A helical minibinder against a bacterial aminoglycoside N(3)-acetyltransferase

The binder covers a surface of aminoglycoside N(3)-acetyltransferase made of a short helical stretch and several loops, where aromatic and other nonpolar groups lie beside serines and charged side chains. All structures and binding outcomes described here come from computation, not measurement.

Target sequence: MKVAKSDIIEGLRKIGVKSGDILLLHGSLKSLGQVEGGADMLIDALLETLGADGTLMMPSFQSGSEFYLLDRGCCFDIRNTPSGCGIITETFRKRPGVLRSLNPTHCTAACGPLAEKILEGHERCKLSVGFGSPYHKLMEMNGKILLLGVTHGSNTSLHFVENVNGAPTICRKEYLPVVIDANGVEITVPTFPHMPGLPRNYLKVEPLLMEAGAQVNAEIGMADAKLIQAGPMASIIGGEIRKNPLFLIEPFIFPE

Starting binder, 63 residues: MTERERRKEFFRKLIAVLEEVKEKLKKIQEESGDDDSPSSPVLRKIIIILSIIIYILYFLLER

Modelled complex:
Amino acid sequence: MKVAKSDIIEGLRKIGVKSGDILLLHGSLKSLGQVEGGADMLIDALLETLGADGTLMMPSFQSGSEFYLLDRGCCFDIRNTPSGCGIITETFRKRPGVLRSLNPTHCTAACGPLAEKILEGHERCKLSVGFGSPYHKLMEMNGKILLLGVTHGSNTSLHFVENVNGAPTICRKEYLPVVIDANGVEITVPTFPHMPGLPRNYLKVEPLLMEAGAQVNAEIGMADAKLIQAGPMASIIGGEIRKNPLFLIEPFIFPE
Amino acid sequence: MTERERRKEFFRKLIAVLEEVKEKLKKIQEESGDDDSPSSPVLRKIIIILSIIIYILYFLLER
């Protein structure tokens, strides 16, 4: 099925993306159908829908668990390190006017009038998706999360909700990874990584968010899309984690 | 290199391989776009088992 720019813009408006929004995208280009113009057309559609006052965000980090990346001593160069988060995100970070945050494991890309404010200070975050991160600011600034042809399994922002509500997801060892900034300057970003291997079930959030009116589902092109209100999500799911710190973690038998 | 150091390096390498396999399986699950697919429940179980193995190896590595 061929999918034109106008089809995407119409779908974005119908699901509730508004001019001026702060929008974090997690997307599968293939899920949309036969997209004329590829990832660039999708990005154009998003930017047109958001307008000059809107801000678009995407993940822009390497694949692999944070523990694995840090234990290997991986370095992240915001100019040159490709995004491991799919073709949409790799295309986005290369576009003029797109900024990347200074974090070695959870780099975030953004474009728009609030991009600098959202990305600022990521080099000072000991928890890469915790307080002060772009994910925290997304919550504070009434941002929205669009899951385009993907599930909550791709919803990185739920790590923030875990981090600040007592889920036991963080390693006790601090690492000293390096990010290289736009001028080639090395910055050490002391980081406590997420534990590897904790089996998560983020799909549990969807019924709660839909029942509360914090998530709306619709089709965009051929894709199933989910639009989530980030602040309400953090509040609702944070409450569940405070009751049960393992709320998003699959039960299993711990080794002795 | 001591025997203990060899064991820890082996655990690190195994975690790395298993994490790569897990990430590939997660991408396959996401690209299917289907929460109710018969293959989705089986694939989800395999991913959980890999996660548990990775966590056990991490626990042993950090002892």

The binder's first helix meets the target's Ser65, Tyr68 and Asp71. Its second lies against Phe67, the Met195 to Leu198 loop and Phe252. Each round makes replacements in the parent sequence, meaning the best design so far.

Round 1. E19M/F59W changes binder Glu19, which hydrogen-bonds to target Ser65 and rests against Tyr68, and binder Phe59, which grazes Pro255 and Glu256. Relative to the parent sequence, the variant is predicted to bind worse, and it is set aside. No reliable pose emerges. Methionine cannot reproduce the carboxylate's hydrogen bonds, a plausible cost, though the bulkier tryptophan may contribute.

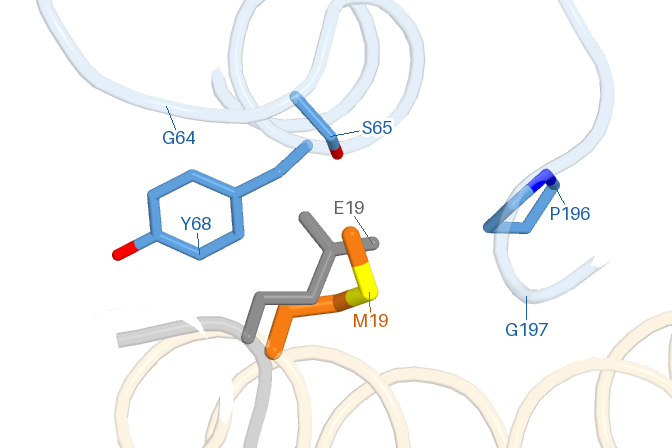
E19M near Ser65 and Tyr68, with the old side chain gray, the new one orange and target residues blue. Each close-up shows one of several predicted models, with close polar atoms joined by dashes; the text goes by what most predictions agree on, which may be fewer bonds.

Round 2. In E30Q/I54V/Y55I, binder Glu30 has no stable target contact, while Ile54 lies against target Pro196 and Gly197, and Tyr55 against Gly197 and Leu198. The replacements render the binder much less potent in the prediction and are dropped. Its placement becomes uncertain. Shrinking neighboring side chains probably leaves the target loop poorly covered.

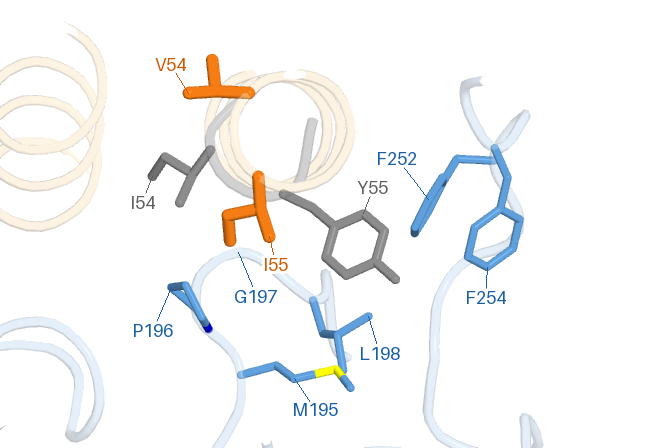
I54V and Y55I beside Pro196, Gly197 and Leu198, with the variant overlaid on the parent's pose.

Round 3. R44M replaces a second-helix arginine that has no lasting contact with the target. All told, the variant is predicted to bind far more weakly, so Arg44 stays. No dependable pose results, and the contacts do not explain the loss. The charge might matter at longer range, or within the binder itself.

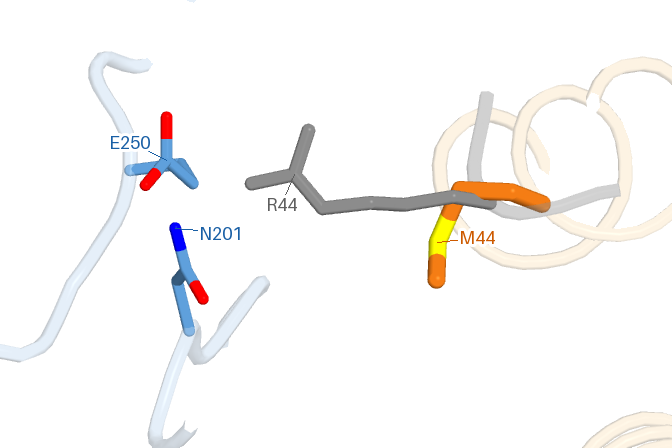
R44M with target Asn201 and Glu250.

Round 4. Q29I/Y55F alters binder Gln29, which makes no consistent target contact, and Tyr55, on target Gly197 and Leu198. Introducing the pair increases predicted affinity, and the variant becomes the parent sequence. Phe55 keeps the tyrosine's partners and adds Met195, while Ile29 remains uninvolved. A ring without a hydroxyl may settle better on this nonpolar loop, although the two replacements are not tested apart.

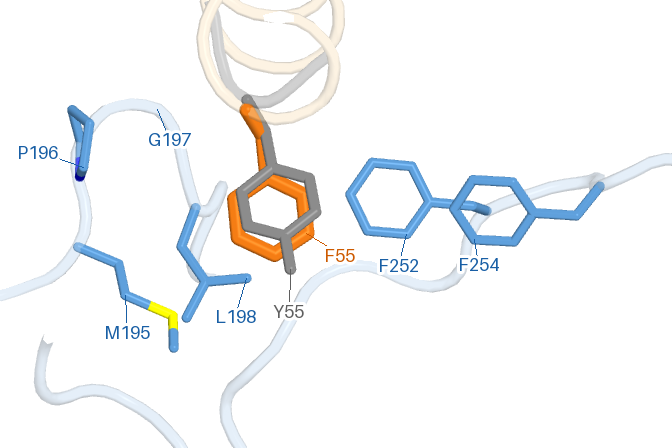
Y55F beside Met195, Gly197 and Leu198.

Round 5. R12Y/I48Y/L60E replaces binder Arg12, which forms a salt bridge with target Asp71 but sits near the like-charged Lys173, along with Ile48 and Leu60, neither in regular contact. Relative to the parent sequence, the variant is expected to bind far worse and is discarded. It cannot be placed with confidence. Losing the salt bridge is one possible cause, and putting a charge in place of a leucine is another.

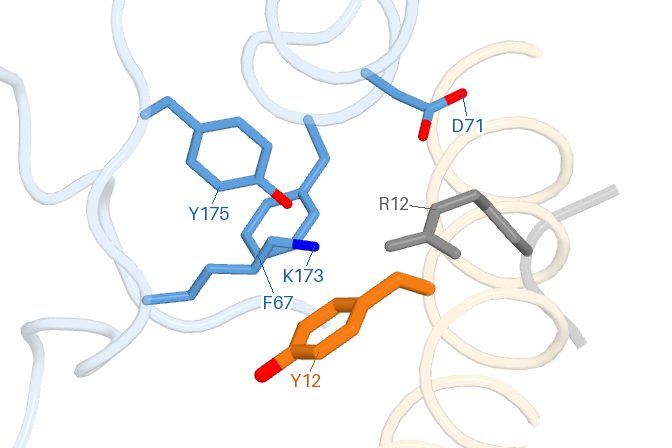
R12Y near Phe67, Asp71, Lys173 and Tyr175.

Round 6. R12Y/L25W/E31D again removes the arginine paired with target Asp71. Binder Leu25 has no persistent target contact, and the backbone of Glu31 hydrogen-bonds to target Lys30. The set renders the binder much less potent by prediction and is not kept. The pose is again unresolved. Suspicion falls on Tyr12, shared with round 5, but a large tryptophan could also disturb the binder's own packing.

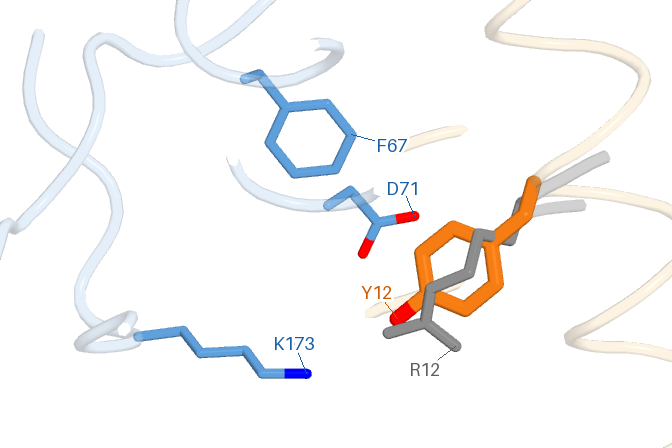
R12Y near Phe67, Asp71 and Lys173.

Round 7. A16L/E19D/E20R changes binder residues gathered around target Tyr68: Ala16 and Glu19 rest against it, Glu20 hydrogen-bonds to it, and Glu19 also bonds to Ser65. All told, the variant is expected to bind more weakly, and the parent sequence stands. Leu16 still meets Tyr68, and binder Ser51 gains target Pro199. However, Asp19 holds Ser65 without reaching Tyr68, and Arg20 only brushes that tyrosine. A looser hold on Tyr68 is the likely cost.

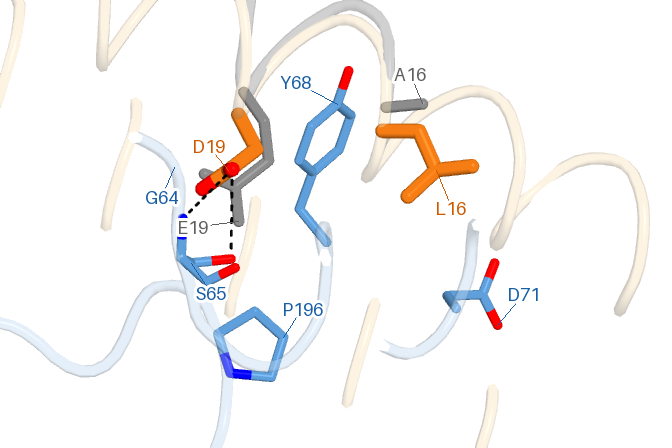
A16L and E19D near Ser65, Tyr68 and Asp71.

Round 8. E19K/E23S/L61M replaces binder Glu19, on target Ser65 and Tyr68, Glu23, against Gly64, and Leu61, at the edge of Phe67. Introducing these replacements sharply decreases predicted affinity, and none is retained. No trustworthy pose is found. Lysine cannot accept hydrogen bonds as glutamate does, and serine may be too short to reach Gly64.

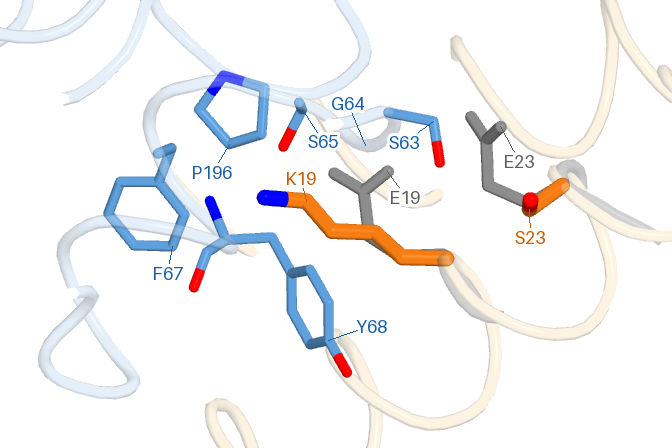
E19K and E23S near Gly64, Ser65 and Tyr68, with the variant overlaid on the parent's pose.

Round 9. S51V/F55Y/Y58G acts on the second helix. Binder Ser51 touches target Gly197, Phe55 covers Met195, Gly197 and Leu198, and Tyr58 lies among Phe67, Cys171, Met195 and Pro196. Relative to the parent sequence, the variant is computed to bind far worse and is abandoned. Its position is undetermined. Y58G is the leading suspect, since glycine removes a well-surrounded ring and tends to destabilize helices.

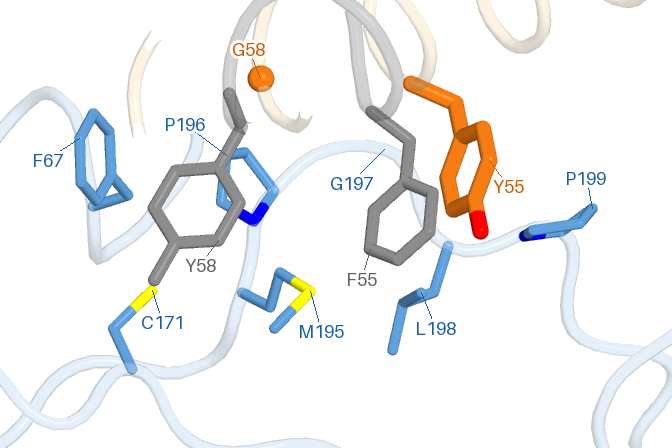
F55Y and Y58G among Phe67, Cys171, Met195, Pro196 and Gly197.

Round 10. K22G/I52L changes binder Lys22, which has no sustained target contact, and Ile52, which leans on target Phe252. The pair renders the binder much less potent in the model and is left behind. No convincing pose remains. Glycine may weaken the first helix, or leucine's different branching may fit Phe252 poorly.

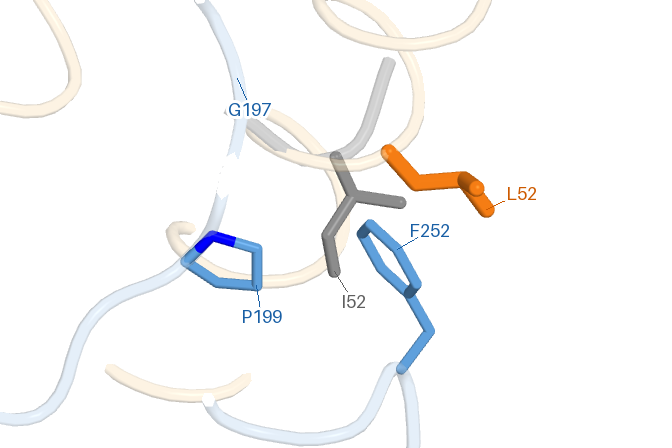
I52L beside Gly197, Pro199 and Phe252.

Round 11. In K22N/G33Q/F55Y, binder Lys22 makes no regular contact, the loop residue Gly33 skims target Lys30, and Phe55 lies on the Met195 loop. All told, the variant is predicted to bind far more weakly and is not adopted. It has no well-defined pose. The starting design also carries Tyr55, so the hydroxyl seems an incomplete explanation. Asparagine is a poor helix former, and the binder's loop may need glycine's flexibility.

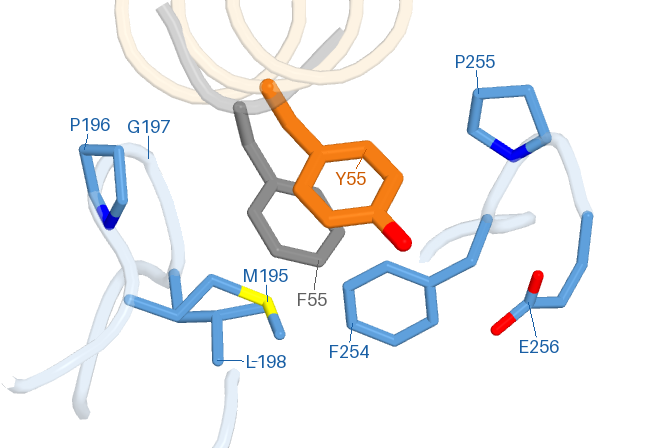
F55Y beside Met195, Pro196, Gly197 and Leu198.

Round 12. R12T/E19T/R63D replaces binder Arg12, paired with target Asp71, Glu19, bonded to Ser65, and the terminal Arg63, which has no fixed partner. Introducing the set leaves predicted affinity essentially unchanged, and the parent sequence is kept. The binder now sits differently: Thr12 meets Phe67 and Pro196, Thr19 meets Gly197, and Asp63 stays free. New packing apparently offsets the lost polar bonds, so the case for Arg12 and Glu19 applies only to the original pose.

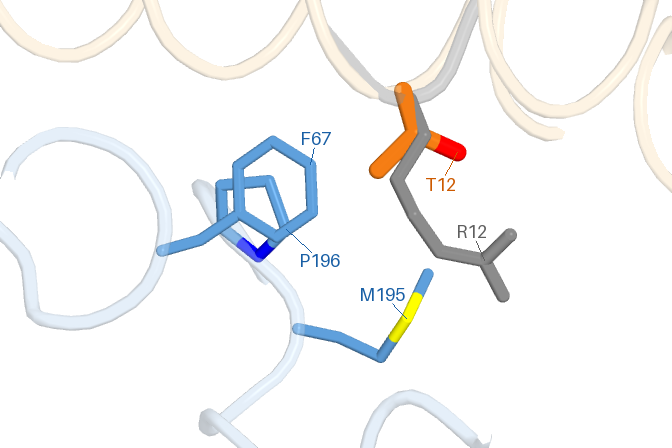
R12T near Phe67, Met195 and Pro196, with the parent overlaid on the variant's pose.

Round 13. E30Q/F59M/L61Y changes binder Glu30 and Phe59, neither in stable contact, and Leu61, which just reaches target Phe67. Relative to the parent sequence, the variant is predicted to bind better, and it is carried forward. Tyr61 rests against Phe67, Gln30 and Met59 make no lasting contacts, and binder Arg12 is no longer close to target Lys173. Aromatic packing and reduced repulsion could both help, though no replacement can be credited alone.

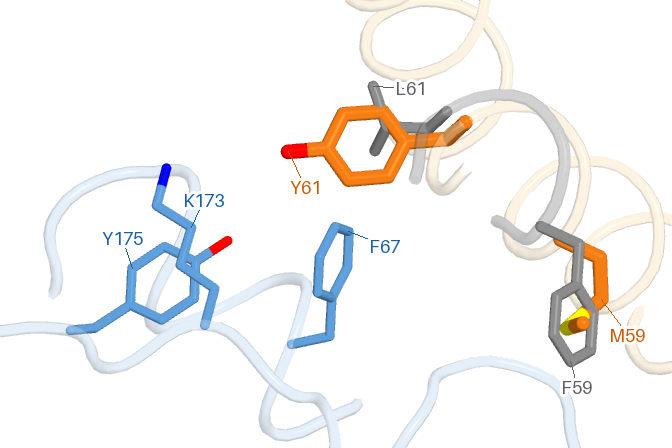
L61Y and F59M, shown with Phe67, Lys173 and Tyr175.

Round 14. I48Y replaces a second-helix isoleucine with no steady hold on the target. It renders the binder more potent in the prediction and joins the parent sequence. Tyr48 hydrogen-bonds to target Glu250, presumably because the longer side chain brings a hydroxyl within reach of the carboxylate. This suggests that the loss in round 5 arose from the accompanying replacements.

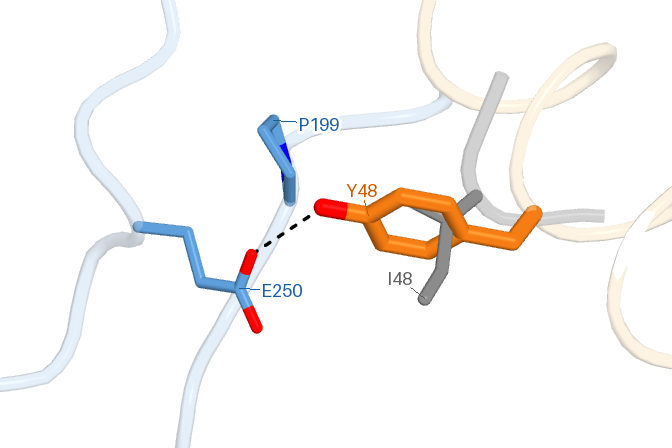
I48Y beside Pro199 and Glu250.

Round 15. E19D shortens the binder glutamate that bonds to target Ser65 and rests on Tyr68. All told, the variant is computed to bind more weakly, so Glu19 stays. Asp19 keeps both partners and adds a bond to the Ser65 backbone, but neighboring Glu20 loses its contacts with Tyr68 and its salt bridge to target Arg72. The shorter side chain may shift the helix to reach Ser65, at its neighbor's expense.

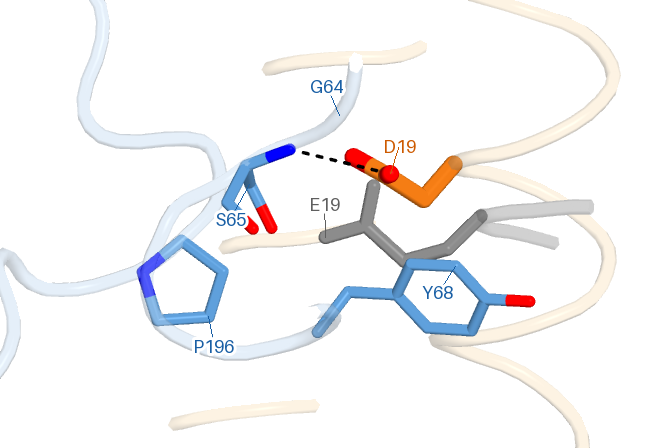
E19D near Gly64, Ser65 and Tyr68.

The best design comes from round 14. It carries Q29I/E30Q/I48Y/Y55F/F59M/L61Y, has a confidently modelled interface and is predicted to bind far better than the start.

Final sequence: MTERERRKEFFRKLIAVLEEVKEKLKKIIQESGDDDSPSSPVLRKIIYILSIIIFILYMLYER

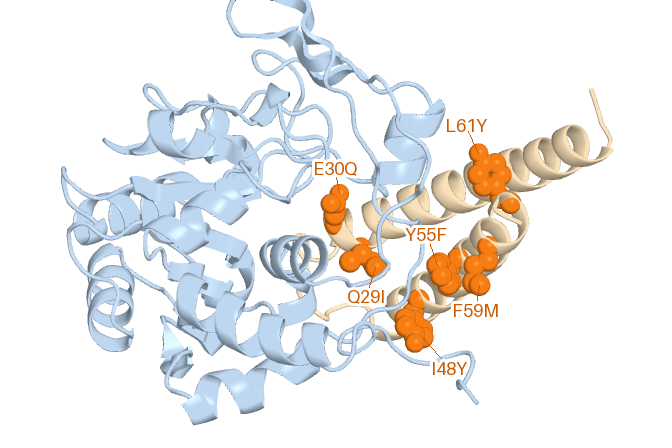
The final complex, with the target pale blue, the binder pale orange and side chains that differ from the start as orange spheres.

For this target, the predictions favor a binder with a largely polar contact face on one helix and a largely nonpolar one on the other. On the first helix, Arg12 pairs with target Asp71, and full-length glutamates supply hydrogen bonds: Glu19 to Ser65, Glu20 to Tyr68, and Glu23 to Ser63 and the Gly64 backbone. Glu20 also pairs with Arg72.

On the second helix, the favored design has aromatic rings at 55 and 58 and isoleucine at 54 to cover the target's Met195 to Pro199 loop, with the small Ser51 against Gly197. Ile52 meets Phe252, Tyr58 and Tyr61 join Ile15 around Phe67, and Tyr48 offers a hydroxyl to Glu250.

The predictions argue most directly against aspartate at 19 and methionine at 44. From combined replacements, they also discourage glycine within the helices, smaller side chains at 54, 55 and 58, tyrosine at 12, and positive charges at 19 or 20.